The surface that the binder covers here is one face of a β-sheet together with the loops at its edge, on a bacterial DUF4920 domain-containing protein. It mixes exposed aromatic and aliphatic side chains with polar ones and a lysine. The binder is a nanobody, a single antibody domain that reaches its target mostly through three loops, CDR1, CDR2 and CDR3. Every structure and every binding change described below is a computational model's prediction, and none of it has been observed in an experiment.

Target sequence: MIKKSKWSNGLFNKVMVVLLILLTSTSCSSEGEKFGAPIDAKKGSAVTLNQIFINPAGYEGKNVIVESQAGQVCQTSGCWVMLTDGMNQLFVQFYSFTVRPPKGSTLRVQGVLKLQNKVPFLAGEGLEILR

Starting nanobody: QVQLVESGGGSVQAGGSLRLSCAASGVTISDYSMGWFRQAPGKQREFVAAIFVGDGDTYYADSVKGRFTITRDNAKNTMYLQMDSLKPEDTAVYYCNANYFFPRAGPYDYWGQGTQVTVSS

Residues are numbered sequentially along each chain, so the nanobody numbers don't follow an antibody numbering scheme. On the target, the strands contribute Trp80, Phe91, Gln93, Lys114, Gln116, Val119 and Phe121, among others, while Thr76, Ser77, Cys79 and Tyr95 sit in loops. The model can't place the starting nanobody on this surface with any confidence, so the early trials have to be read from side-chain chemistry alone. Each edit is made on the reference, meaning the best design so far, and is compared with it.

Trial 1 is Asp55Gln, in the binder's CDR2, which replaces an acid with a slightly longer, uncharged amide. It underperforms the reference in silico, so Asp55 stays. Neither version has a trustworthy pose, so no contact can be blamed. The clear chemical change is the loss of a negative charge, and that may be what costs the design.

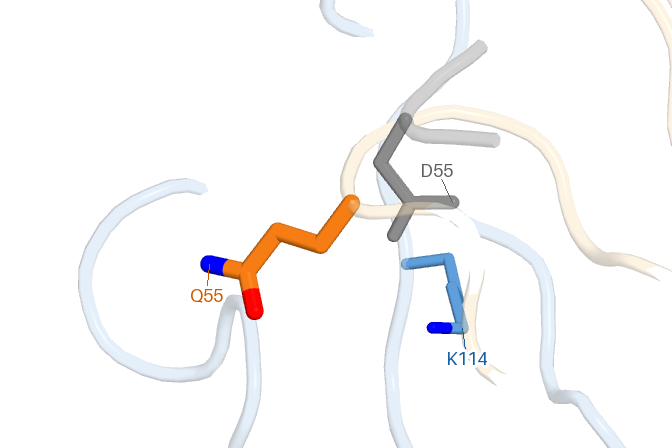
Asp55Gln in close-up, with the old side chain in gray, the new one in orange and the target's Lys114 in blue. These views use one predicted model apiece and draw its polar contacts as dashes; some don't hold up in repeat predictions, and the text doesn't count them.

Trial 2 is Asp109Glu, in CDR3, which keeps the acid and lengthens the side chain by one carbon. The edit is predicted to be neutral, and the reference is unchanged. There is again no reliable pose on either side of the comparison. A preserved charge is consistent with a preserved prediction, though that is only an inference.

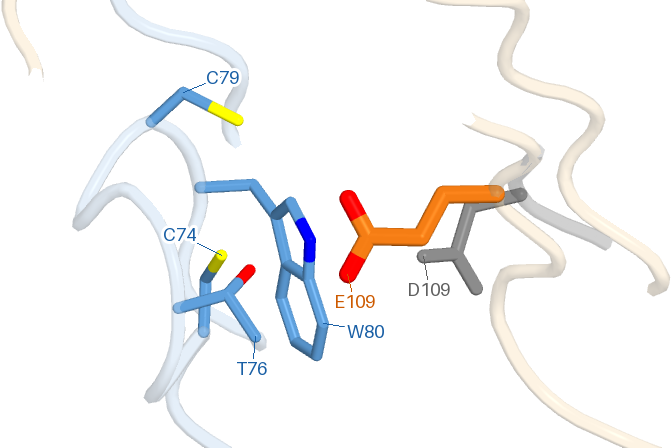
Asp109Glu, with the old binder laid onto the new pose, near the target's Cys74, Thr76, Cys79 and Trp80.

Trial 3 is Asp31Val, in CDR1, where an acid gives way to a greasy, branched side chain. The predicted effect is negative, and Asp31 is kept. With no dependable pose before or after, the contacts can't say why. Valine removes both charge and polarity, and either loss could matter.

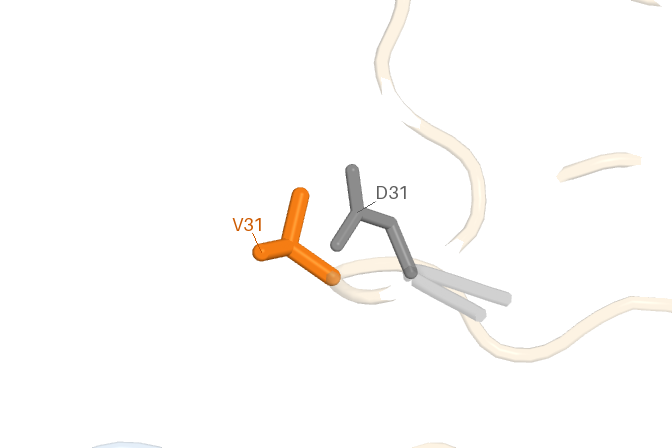
Asp31Val in close-up, with no target residue near enough to be drawn.

Trial 4 returns to position 109 with Asp109Gly, which removes the side chain altogether. This one is predicted to be deleterious, and the reference keeps its aspartate. Set beside the neutral glutamate, the result suggests that an acidic side chain is useful here, although glycine also makes the loop more flexible, and without a firm pose the two effects can't be separated.

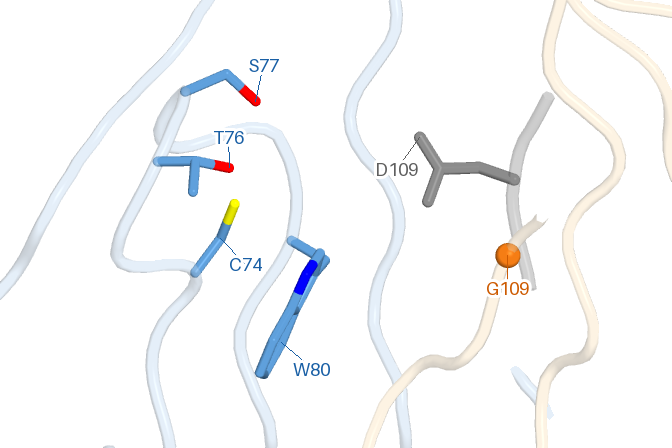
Asp109Gly in close-up, with the target's Cys74, Thr76, Ser77 and Trp80.

Trial 5 is Pro103His, also in CDR3, which trades a compact, rigid, nonpolar residue for a polar aromatic ring. In silico it does worse than the reference, and Pro103 remains. The model offers no settled contacts for either residue. The added polarity may be unwelcome, but nothing in the structures confirms it.

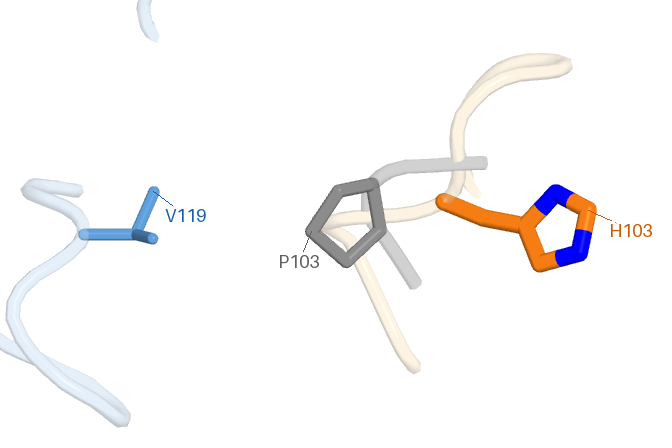
Pro103His in close-up, with the target's Val119.

Trial 6 is Ser33Gly, in CDR1, which strips away a small hydroxyl-bearing side chain. The predicted effect is negative, and the serine stays in the reference. Contacts are no help, since neither version is placed with confidence. The edit takes away a small polar group and adds backbone freedom, and either might explain the drop.

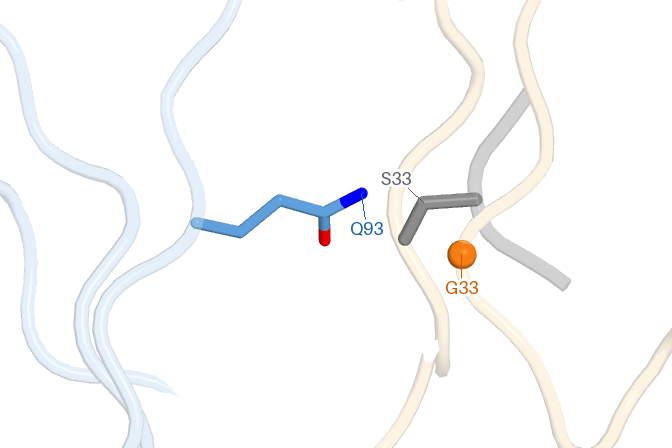
Ser33Gly in close-up, with the target's Gln93.

Trial 7 is Pro107Gly, in CDR3, exchanging the most constrained residue for the most flexible one. It outperforms the reference in silico by a large margin and becomes the new reference. The model now has a pose it trusts, where it had none with proline. Gly107 itself does little in that pose, coming only lightly against the target's Trp80 and Phe91, so its own contacts hardly account for the gain. A likelier reading is that losing proline's rigidity lets CDR3 settle into a shape that fits the surface.

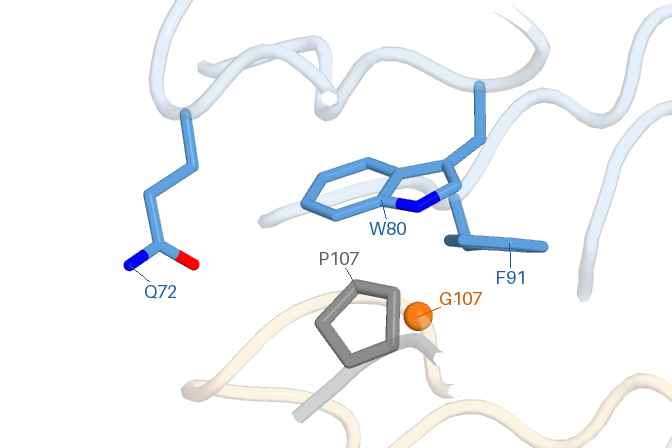
Pro107Gly in close-up, with the target's Gln72, Trp80 and Phe91.

With a pose to work from, contacts can now be compared. Trial 8 is Ser33Asn, which puts a larger amide in place of the CDR1 serine. It is predicted to be strongly deleterious, and the reference keeps Ser33. In the reference, the serine makes only slight contact with the target's Phe121; with asparagine, the confident pose disappears. So little contact is lost that it can't be the whole story, and the extra bulk may be what disturbs the fit.

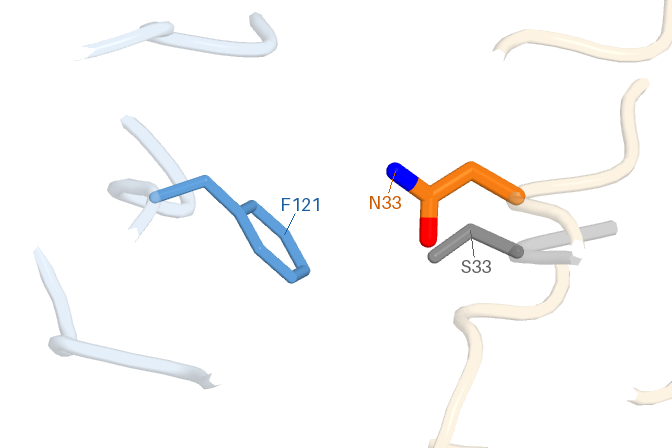
Ser33Asn in close-up, with the target's Phe121.

Trial 9 is Tyr100His, in CDR3, which swaps a large phenol ring for a smaller, more polar one. The predicted effect is strongly negative, and the edit is dropped. Tyr100 in the reference lies against the target's Gln116 and hydrogen-bonds to its Asn117. Histidine leaves the model without a credible pose, so neither contact can be counted on. The smaller ring probably can't fill tyrosine's role.

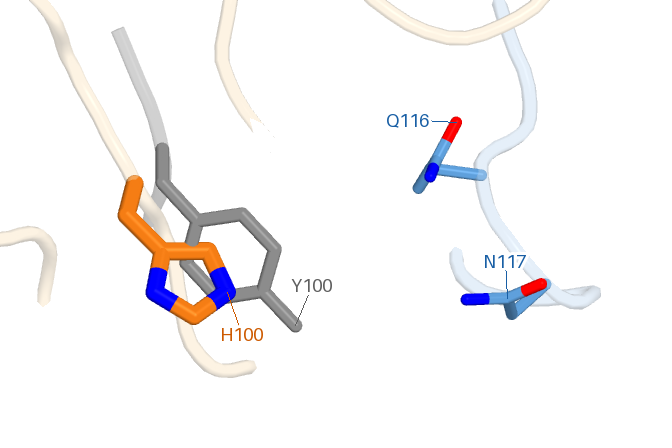
Tyr100His in close-up, with the target's Gln116 and Asn117.

Trial 10 is Pro103Tyr, a second edit at that CDR3 position, this time to a big aromatic. It underperforms the reference, and Pro103 stays once more. On contacts alone one might expect otherwise: Pro103 touches the target's Val119, while Tyr103 keeps that contact and adds the target's Phe53, and the binder's Trp111 picks up the target's Cys79. The contacts don't explain the loss. It is a useful reminder that a longer contact list doesn't guarantee a better prediction.

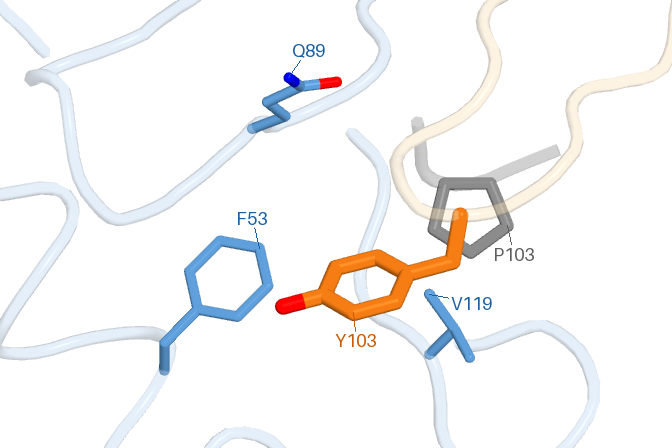
Pro103Tyr in close-up, with the target's Phe53, Gln89 and Val119.

Trial 11 is Phe101Leu, in CDR3, replacing an aromatic ring with a smaller aliphatic side chain. The edit is predicted to be deleterious, and by a wide margin, so the reference holds on to Phe101. That phenylalanine nestles among the target's Phe91, Gln116, Val119 and Phe121, and its backbone hydrogen-bonds to Gln116. With leucine, the model no longer commits to a pose. Leucine is also hydrophobic, so the difference plausibly lies in the size and aromatic character of the ring.

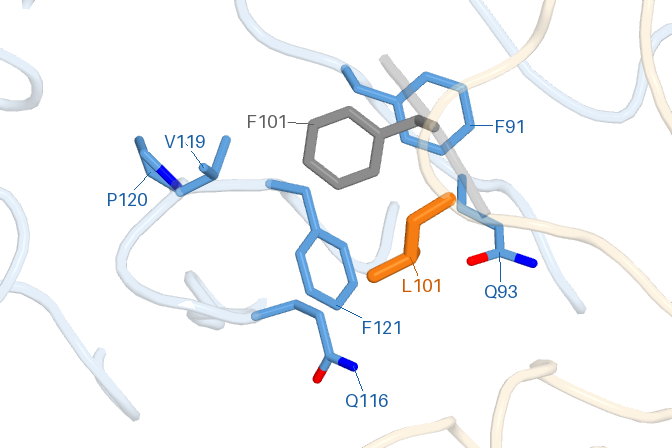
Phe101Leu in close-up, with the target's Phe91, Gln93, Gln116, Val119, Pro120 and Phe121.

Trial 12 is Tyr100Ile, which tests an aliphatic residue where histidine has already been tried. It falls far below the reference in silico, and Tyr100 survives again. The same contacts are at stake, with the target's Gln116 and the hydrogen bond to Asn117, and again the confident pose is gone. Isoleucine has neither an aromatic ring nor a group that can hydrogen-bond. Taken together, the two failures suggest that tyrosine's combination of a large ring and a hydroxyl matters in this reference.

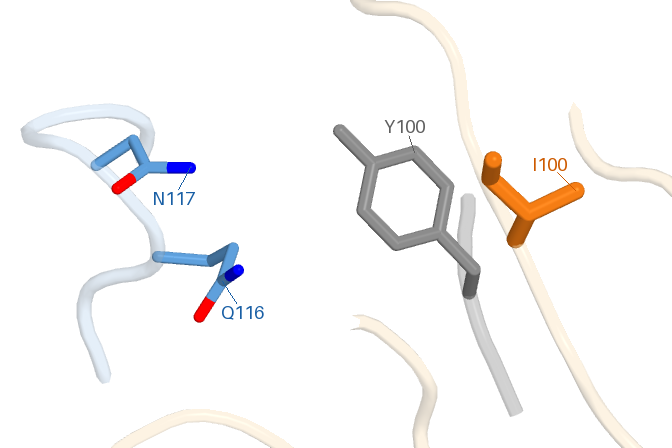
Tyr100Ile in close-up, with the target's Gln116 and Asn117.

Trial 13 is Gly54Thr, in CDR2, adding a branched side chain where there is none. The predicted effect is negative and large, and the glycine is retained. Gly54 only just meets the target's Leu115, yet threonine costs the model its pose. The likely problem is room: a residue this close to the target may have no space for a side chain.

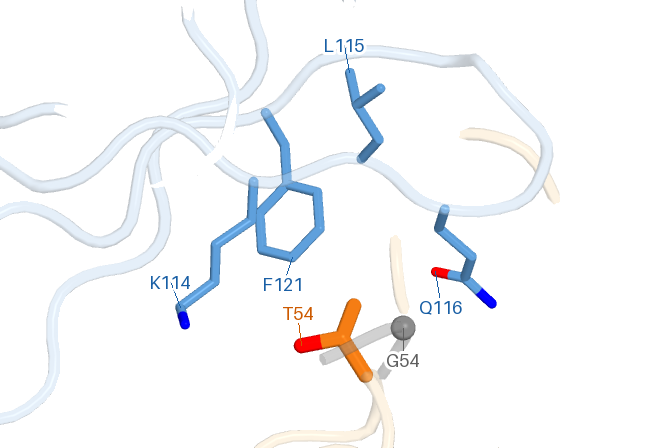
Gly54Thr in close-up, with the target's Lys114, Leu115, Gln116 and Phe121.

Trial 14 is Asn99Ile, at the start of the CDR3 stretch already explored, turning a polar amide into an aliphatic side chain. It is predicted to be highly beneficial and is carried forward as the new reference. Asn99 rests on the target's Gln93 alone, whereas Ile99 keeps that contact and adds Cys79 and Phe91. The binder's Ser33 also gains a hydrogen bond to Gln93. A hydrophobic side chain probably suits the neighborhood of Phe91 better than an amide does.

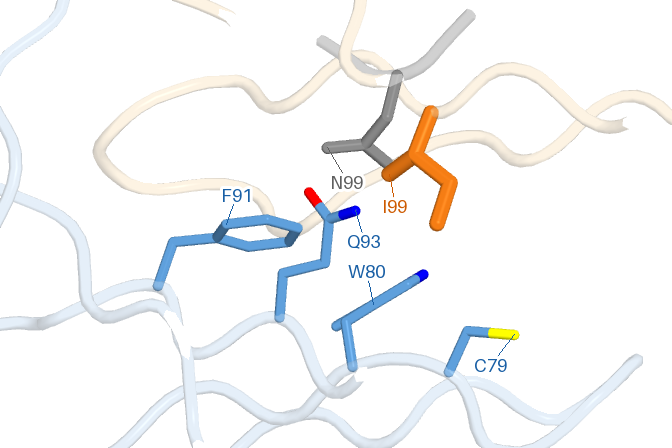
Asn99Ile in close-up, with the target's Cys79, Trp80, Phe91 and Gln93.

Trial 15 is Tyr59Met, in CDR2, replacing an aromatic hydroxyl-bearing side chain with a flexible, nonpolar one. It underperforms badly in silico, and Tyr59 stays. The tyrosine sits against the target's Tyr95 and Lys114 and hydrogen-bonds to the lysine. Methionine manages only faint contact with Tyr95 and Ser96, and the binder's Phe52 loses its contact with the target's Phe121. Methionine has no hydroxyl and no ring, which fits the loss of the lysine contacts.

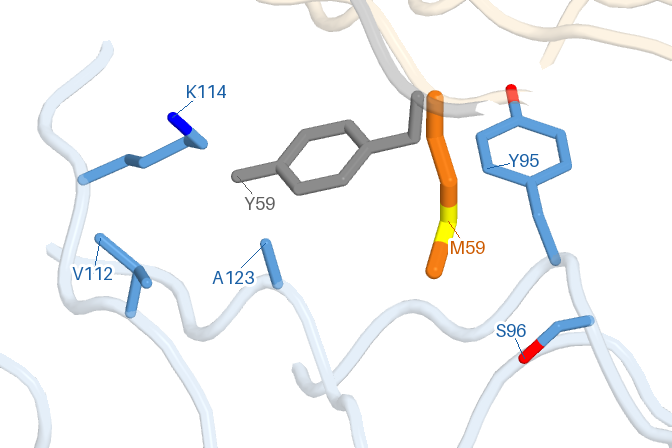
Tyr59Met in close-up, with the target's Tyr95, Ser96, Val112, Lys114 and Ala123.

Trial 16 is Phe52Trp, in CDR2, which enlarges one aromatic side chain into another. The predicted effect is positive, and the tryptophan enters the reference. Both residues touch the same five target residues: Gln93, Tyr95, Lys114, Phe121 and Ala123. Around them the changes run both ways. The binder's Phe37 and Ala50 gain contact with Tyr95, while Ser33 loses its hydrogen bond to Gln93, Phe47 its contact with Ser96, and Tyr59 its hydrogen bond to Lys114. The larger aromatic surface may outweigh those losses, but the contact list doesn't settle it.

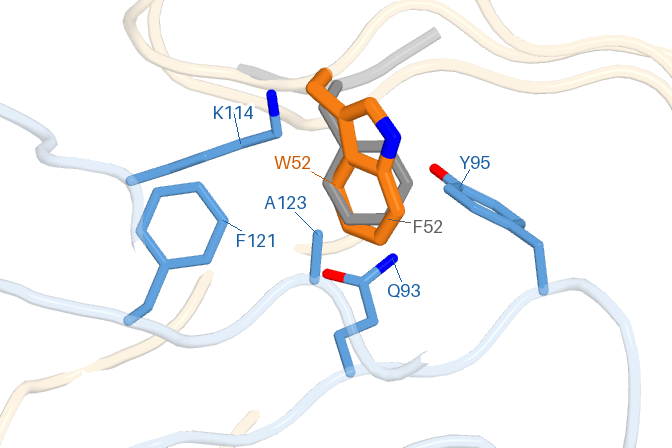
Phe52Trp in close-up, with the target's Gln93, Tyr95, Lys114, Phe121 and Ala123.

Trial 17 is Gly54Met, placing a long, flexible side chain at the CDR2 glycine. It is predicted to be strongly deleterious, and Gly54 remains. In this reference the glycine's backbone hydrogen-bonds to the target's Gln116, and with methionine the confident pose is lost. As with threonine, the added bulk is the simplest suspect.

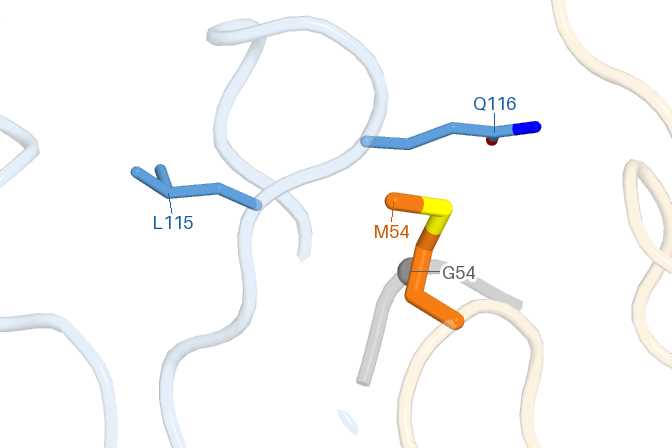
Gly54Met in close-up, with the target's Leu115 and Gln116.

The best design overall is therefore the reference from trial 16, which carries Pro107Gly, Asn99Ile and Phe52Trp. It is predicted to be far better than the starting nanobody, and the model places it with confidence.

Final nanobody: QVQLVESGGGSVQAGGSLRLSCAASGVTISDYSMGWFRQAPGKQREFVAAIWVGDGDTYYADSVKGRFTITRDNAKNTMYLQMDSLKPEDTAVYYCNAIYFFPRAGGYDYWGQGTQVTVSS

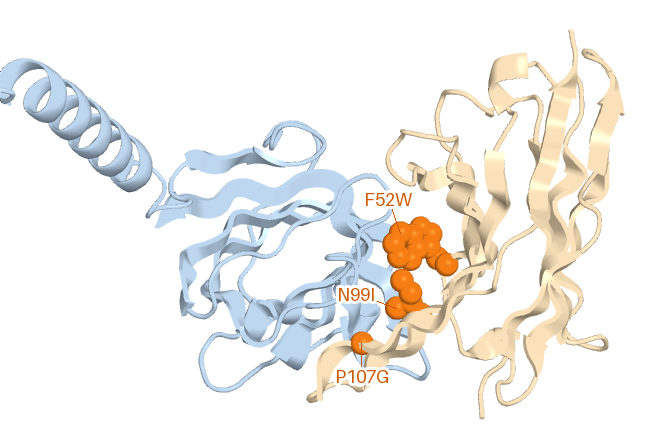
The whole final complex, with the target in pale blue, the binder in pale orange, and the side chains that differ from the start as orange spheres.

As for what this target wants from a binder, the predictions favor an aromatic and hydrophobic core with acids at its edges. In CDR3, Phe101 fits among the target's Phe91, Gln116, Val119 and Phe121, and the one smaller replacement tried fares badly. Position 99 favors an aliphatic side chain over an amide, next to Cys79 and Gln93. In CDR2, position 52 favors a large aromatic against Tyr95, Lys114 and Phe121, and Tyr59 is much preferred to methionine beside Tyr95.

The target's Lys114 calls for negative charge. Asp55 and Asp57 both form salt bridges with it in the final model, and neutralizing Asp55 is predicted to hurt, though that trial predates any reliable pose and Asp57 is never tested. At position 109 an acid is favored: aspartate and glutamate rank alike, glycine ranks lower, and the final model shows Asp109 hydrogen-bonded to Thr76 and Ser77.

Some positions are best kept small or left alone. Gly54 tolerates neither side chain tried, and Ser33 does worse both with nothing and with something bigger. Pro103 beats histidine and tyrosine, for reasons the contacts leave open. Tyr100 beats histidine and isoleucine, but it has no listed contact in the final model, so its role there is uncertain. Asp31 is preferred to valine, also without a visible reason. Finally, avoid proline at position 107, where glycine's flexibility appears to help the loop settle.